Engineer: The site is a sheet of aromatic and other nonpolar residues, studded and ringed with acidic side chains. How does a binder cover the greasy parts while accommodating all that negative charge? The target is a bacterial DUF4178 domain-containing protein, and the binder is a helical minibinder of 89 residues.

Target sequence: MKVMAMALWDLFKNNNHTEDFDPIRDLTLAKLRPGYLVDYDAQTWRVKSYCRYDFGEGYTSEEWELDSGSETRYLEHAHEEGEPQWSWSRRLPLGEIDGNLRQYIIQHDDPPDELTWDNQIYYLDESGPGYMYENGQGPAQEFIYWEFITEINESVLTIEQWGEREFEAWLSVPVQEYEFTSILPGEGGTAE

Starting binder: DEELLEELEETLEELEEALEEAEEEADENGGDISESLERRIQSLFYRIRKLLKRTRNVPEEIRERFEEGKAFYRPLLRRWFKARQARRQ

The two are predicted to dock like this:
């Protein structure tokens, strides 16, 4: 029996045990997929969906919808020059933001430059078109966004328009990658 | 720094040129702007915002031009969105 035949057998074993290369060390937060589990904020979250945003050359982001059984949140990973930025978002009912915001935008084709939510004033910081790819592929879905910031903290209030009368509102805060732990591939994520 | 301020001014000039081109395209195409031009404008806004965060002692003229660019773009963005919505229906 040649030594080279033994070496080929070892390579075959390694391919059959690719997860033996410590998949926990290789499984980073950016590799979340639908069906995966992750711990954050004293809860275990299941990834429900994934999309990718494109805001121009070299400026993209990825977003994961996470469900804990009682809450839904969105993890976003923005690719910016320098340090990557992670954010944690939840939906806001439009009616909680300066009542009649929907009607105001429809009438004026623009939101006000200032919004009040939770007794804090948010100021319009930037606006632009966005392109969203469901599951990271397929035809883009186009939208307009308006991002509002506050002087008091790092919260970002975002208004998105997806159609003539289709609006969404979001509250986002920065988070750090190390706050997410125990990432596990979910068995059900591959059966979809 | 001198290099950052020079880059900021050059990028702002590129933005101003792209916005003028966008207005011309929008006027010719019922409010629509080519995807490549729209993406270039967004990239220029993003780069200028990053440069403004890194640059100290930015002249007021530069800040005023950036605000004017943002104000110029907002009605173009609304025209773009309406044109795109009309084509999907």
């Amino acid at each position: 029996m040649k030594v080279m035949a033994m070496a080929l057998w070892d390579l075959f074993k390694n391919n059959n045990h690719t997860e033996d290369f410590d998949p926990i060390r290789d499984l980073t937060l950016a590799k979340l997929r639908p069906g995966y589990l992750v711990d954050y904020d004293a809860q275990t979250w299941r990834v429900k969906s994934y999309c990718r945003y494109d805001f121009g050359e070299g400026y993209t982001s990825e977003e994961w919808e996470l469900d804990s059984g009682s809450e839904t949140r969105y993890l976003e990973h923005a690719h910016e020059e320098g340090e990557p930025q992670w954010s944690w978002s939840r939906r806001l009912p439009l009616g909680e933001i300066d009542g009649n915001l929907r009607q105001y935008i429809i009438q004026h084709d623009d939101p006000p430059d200032e919004l009040t939510w939770d007794n804090q004033i948010y100021y319009l910081d930037e606006s632009g078109p966005g392109y969203m790819y469901e599951n990271g592929q397929g035809p883009a879905q186009e939208f307009i966004y308006w991002e509002f910031i506050t002087e008091i903290n790092e919260s970002v209030l975002t208004i998105e328009q997806w159609g003539e009368r289709e609006f969404e509102a979001w509250l986002s805060v920065p988070v750090q990658e190390y706050e997410f732990t125990s990432i596990l591939p979910g068995e059900g994520g591959t059966a979809e | 720094d001198e290099e950052l301020l020079e880059e900021l001014e050059e990028t702002l000039e590129e933005l101003e040129e792209a916005l003028e081109e966008a207005e011309e395209e929008a006027d010719e195409n019922g409010g629509d702007i080519s995807e490549s031009l729209e993406r270039r404008i967004q990239s220029l806004f993003y780069r200028i915002r990053k440069l403004l965060k890194r640059t100290r002692n930015v002249p007021e003229e530069i800040r005023e031009r950036f605000e004017e660019g943002k104000a110029f773009y907002r009605p173009l963005l609304r025209r773009w969105f309406k044109a795109r919505q009309a084509r999907r229906q």

Analyst: The binder faces the site with its second and third helices. Structures and outcomes alike come from computed predictions of the interface, with nothing measured in a lab.

Engineer: The first round changes F to M at position 81. The binder's F81 rests against target F143, I144, Q161, W162 and G163. True or false: this weakens binding.

Analyst: True, predicted binding becomes far weaker, and the model finds no reliable pose. Methionine is nonpolar too, but its flexible chain may fill this patch poorly.

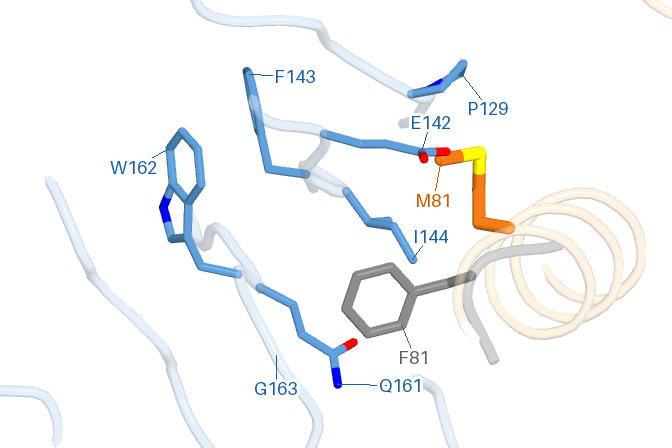
F to M at position 81 near target F143, I144, Q161, W162 and G163, with the old side chain gray, the new one orange and target residues blue. Each close-up shows one of several predicted models, with close polar atoms joined by dashes; some don't hold up in repeat predictions, and the text doesn't count them.

Engineer: Next is Q to R at position 85, where the glutamine only grazes target W162, G163 and E164. Does that reduce the binder's hold?

Analyst: Yes, the predicted hold is reduced, and the placement becomes uncertain. Arginine may be too bulky here, despite the acid nearby.

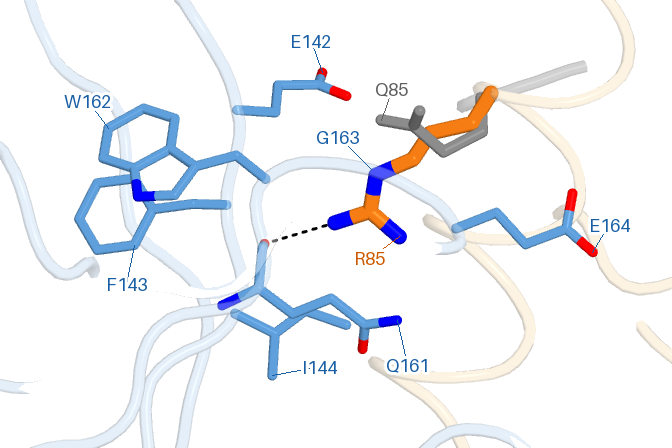
Q to R at position 85, near target W162, G163 and E164.

Engineer: The binder's L77 lies on target S127, G128, P129 and I144. How does L to A at position 77 change engagement?

Analyst: It weakens predicted engagement, leaving no dependable pose. Glycine leaves the target's surface open there, and alanine is probably too short to cover it.

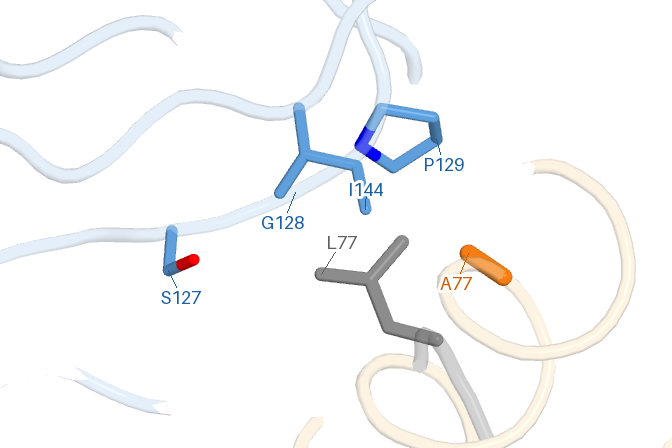
L to A at position 77, with target S127, G128, P129 and I144.

Engineer: This round pairs E to K at position 38 with R to K at position 84. The glutamate touches target P129 and Y131, hydrogen bonding to the tyrosine, and the arginine forms a salt bridge with target E142. Is the complex strengthened or weakened?

Analyst: Neither, by prediction, so the starting design remains the running best. The lysines still touch target P129 and E142, but the hydrogen bond and salt bridge are gone. The binder's Q85 gains a hydrogen bond to the backbone of target E164, which may compensate.

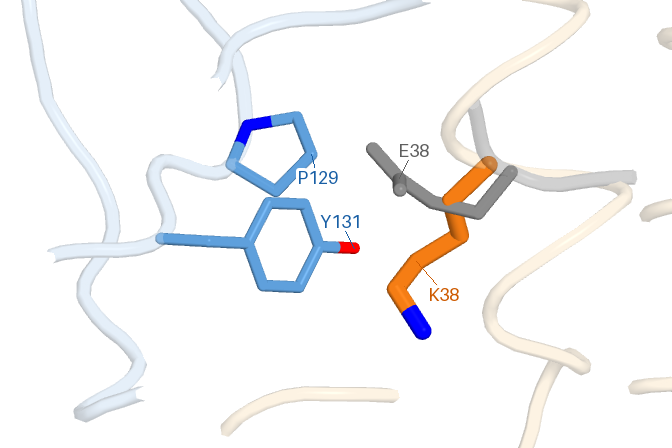
E to K at position 38, with target P129 and Y131.

Engineer: The binder's R74 forms salt bridges with target D110 and D113. After R to K at position 74, does it attach better?

Analyst: No, it is predicted to attach less well, with no settled pose. The charge is unchanged, so arginine's reach and broad hydrogen-bonding tip probably matter.

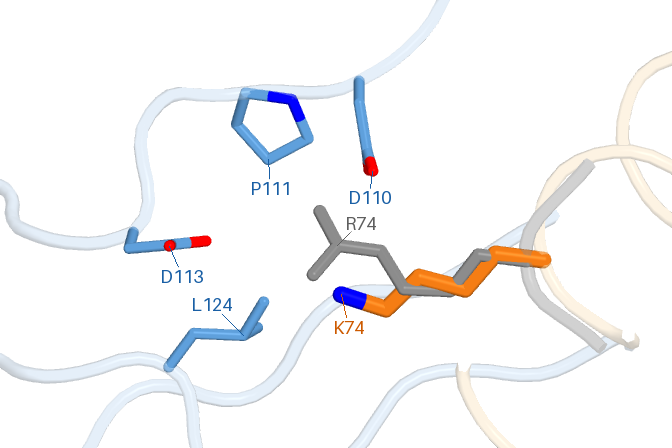
R to K at position 74, with target D110 and D113.

Engineer: The binder's K50 pairs with target E80 and hydrogen bonds to the backbone of target E81. What is the impact of K to Y at position 50?

Analyst: Negative, the prediction suggests, and no trustworthy pose emerges. A neutral ring presumably cannot replace a positive charge beside this acidic loop.

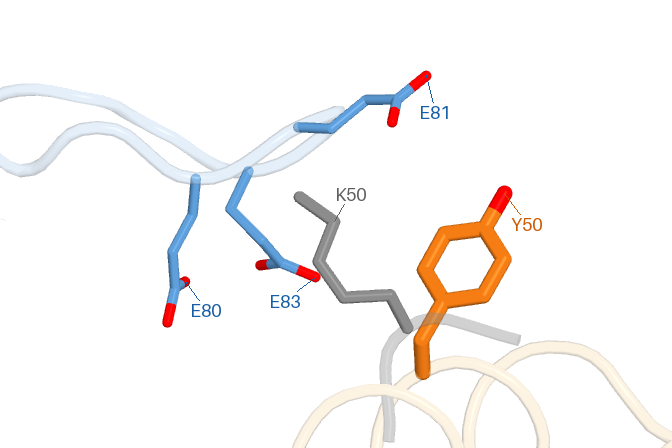
K to Y at position 50, with target E80, E81 and E83.

Engineer: The binder's R39 touches target Y131 and forms a salt bridge with target D54. True or false: R to V at position 39 weakens binding.

Analyst: True, predicted binding is weaker and the pose is unresolved. Valine is probably too short to reach either partner, and its branching suits a helix poorly.

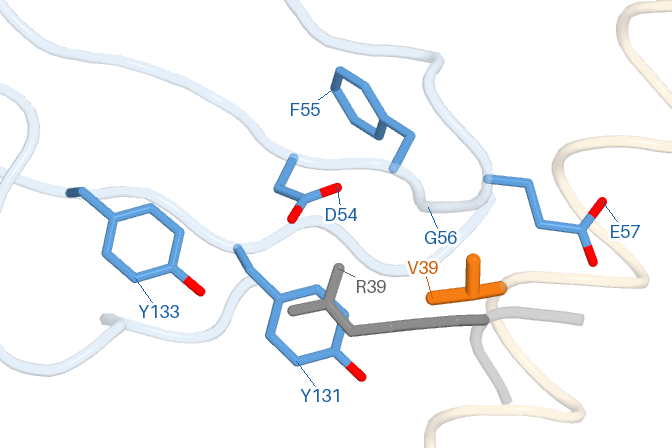
R to V at position 39, with target D54, F55 and Y131.

Engineer: The binder's Y46 sits against target Y59 and E80, hydrogen bonding to the latter. Does Y to R at position 46 loosen the hold?

Analyst: No, the predicted hold becomes firmer, making this the running best. Arginine keeps the contact with target Y59 and hydrogen bonds to the backbone of target F55. Its charge probably suits the acidic surroundings too.

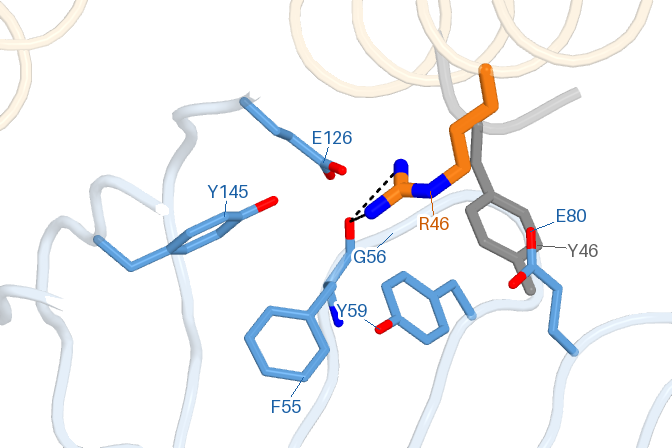
Y to R at position 46, with target F55, Y59, E80 and E126.

Engineer: On that design comes F to L at position 81, where the ring covers target F143, I144 and Q161 through G163. How does engagement change?

Analyst: Predicted engagement strengthens, and the mutation is carried forward. Leucine meets target E142, I144, Q161 and G163, while the binder's Q42 and R46 gain hydrogen bonds to target Y145. A ring is evidently not required. Leucine's compact, branched shape may fit better than methionine's, although methionine was tried on the starting design.

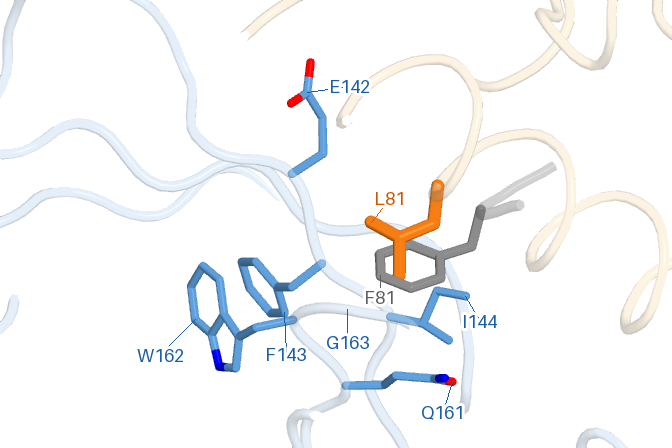
F to L at position 81, with target E142, I144, Q161 and G163.

Engineer: Now E to I at position 28 comes with R to F at position 39. The glutamate has no steady target contact, and the arginine pairs with target D54. Do they strengthen or weaken the complex?

Analyst: They strengthen the predicted complex, and both join the running best. The binder's I28 stays off the target, while its F39 spreads over target D54, F55, G56 and Y131. A broad ring could supply the reach that valine lacks, but neither mutation is tested alone, so the credit cannot be divided.

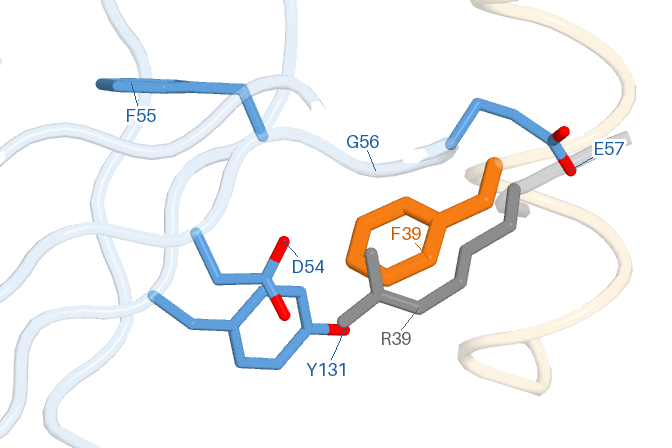
R to F at position 39, with target D54, F55, G56 and Y131.

Engineer: The binder's E38 touches target P129 and hydrogen bonds to target Y131. After E to V at position 38, is attachment better?

Analyst: No, predicted attachment is far poorer. The pose shifts and the valine makes no lasting target contact. Since lysine was tolerated here in an earlier pair, the trouble may be valine's short, branched shape more than the lost hydrogen bond.

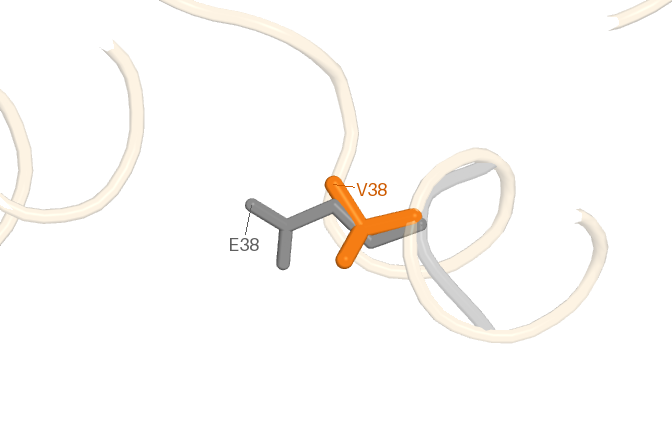
E to V at position 38, with the old binder laid onto the new pose and no target residue close enough to draw.

Engineer: This round combines E to V at position 38 with R to I at position 79. The glutamate again starts on target P129 and Y131, and the arginine has no steady target contact. What is the impact?

Analyst: Negative by prediction, so neither is kept. Valine touches target P129 without bonding to Y131, the isoleucine stays clear, and the binder's W80 loses target F143 and I144. Valine is the likelier cause, given its result alone.

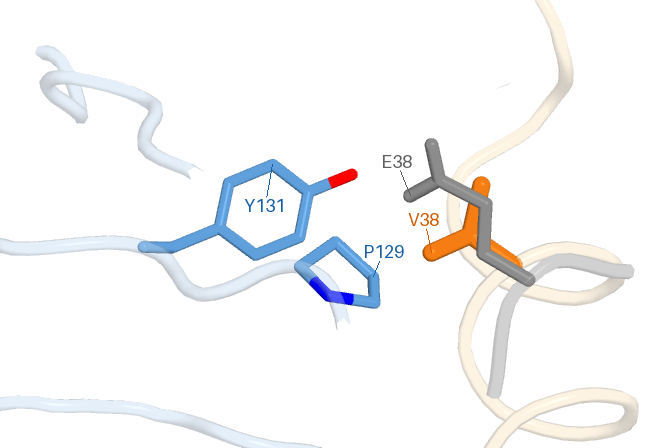
E to V at position 38, with target P129 and Y131.

Engineer: The binder's Q42 touches target P129 and hydrogen bonds to the backbone of target S127. True or false: Q to A at position 42 weakens binding.

Analyst: False, predicted binding barely shifts, and the running best stands. Alanine merely brushes target F55, so the glutamine's contacts appear dispensable.

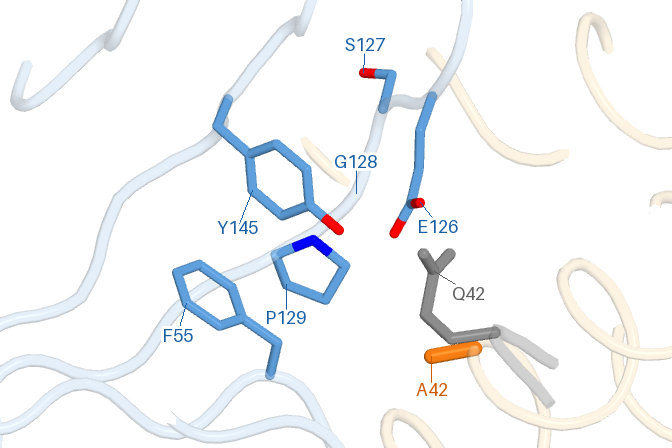
Q to A at position 42, with target F55, S127 and P129.

Engineer: Next are E to A at position 25 and S to A at position 36, neither in steady contact with the target. Do they reduce the hold?

Analyst: Yes, the predicted hold is reduced. Neither alanine engages the target, and the binder's R49 even gains a hydrogen bond to the backbone of target D125. The contacts do not explain this result.

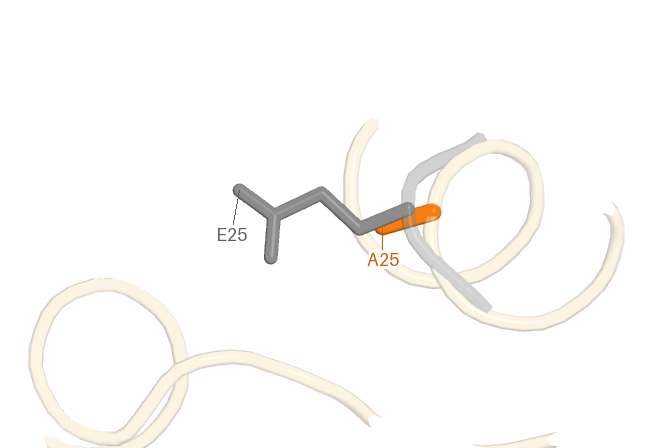
E to A at position 25, with no target residue close enough to draw.

Engineer: In the running best, Q85 hydrogen bonds to the backbone of target W162. How does Q to L at position 85 change engagement?

Analyst: It weakens predicted engagement. Leucine touches target G163 but cannot make that bond. Arginine also lost ground here, so a modest, neutral, polar side chain seems to fit.

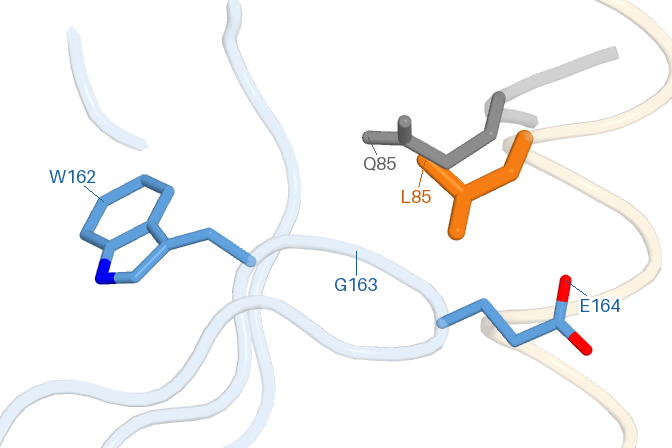
Q to L at position 85, with target W162, G163 and E164.

Engineer: This round joins Q to A at position 42 with I to A at position 48. The glutamine contacts target S127 and P129, while the isoleucine has no steady target contact. Is the complex stronger or weaker?

Analyst: Weaker, as modelled. The binder's A42 again skims target F55, its A48 stays off the target, and its W80 loses target F143. The mutation at 42 changed little alone, which points to position 48, perhaps through packing within the binder.

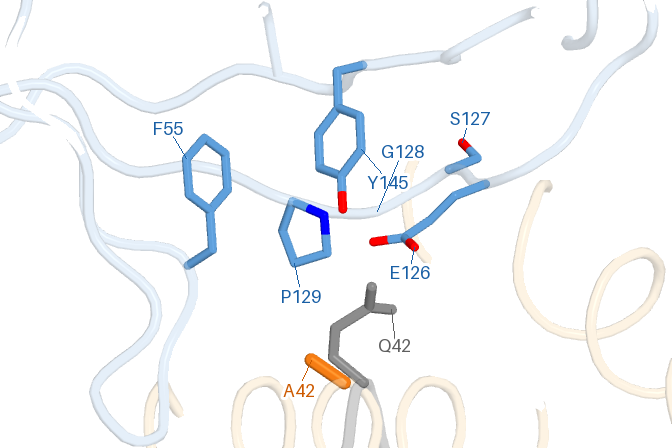
Q to A at position 42, with target F55, S127 and P129.

Engineer: Which design is best overall?

Analyst: The one carrying E to I at position 28, R to F at position 39, Y to R at position 46 and F to L at position 81. It is predicted to bind far better than the start, with a confidently modelled interface.

Final binder: DEELLEELEETLEELEEALEEAEEEADINGGDISESLEFRIQSLFRRIRKLLKRTRNVPEEIRERFEEGKAFYRPLLRRWLKARQARRQ

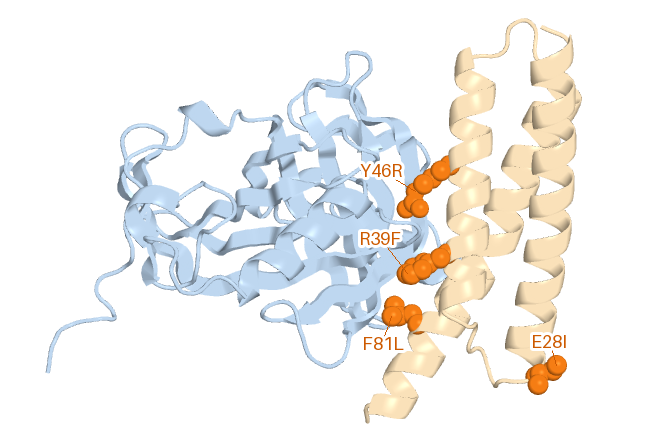
The final complex, with the target pale blue, the binder pale orange and side chains that differ from the start as orange spheres.

Engineer: So what does this target want from a binder?

Analyst: The predictions favor a nonpolar center bordered by positive charge. The binder's L77, W80 and L81 cover the patch around target P129 and I144, and its F39, adopted as part of a pair, lies across target F55 and Y131. Around them, the binder's R46 and R49 pair with target E126, K50 with target E81, R74 with target D110, R78 with target D109, and R84 and R88 with target E142. Binder position 38 seems to suit a long polar side chain and 85 suits glutamine, while 42 tolerates alanine.

The predictions disfavor valine at binder positions 38 and 39, tyrosine at 50, lysine at 74, alanine at 77, methionine at 81, and arginine or leucine at 85. They also advise care in trimming residues such as the binder's I48, which may support the interface without touching the target.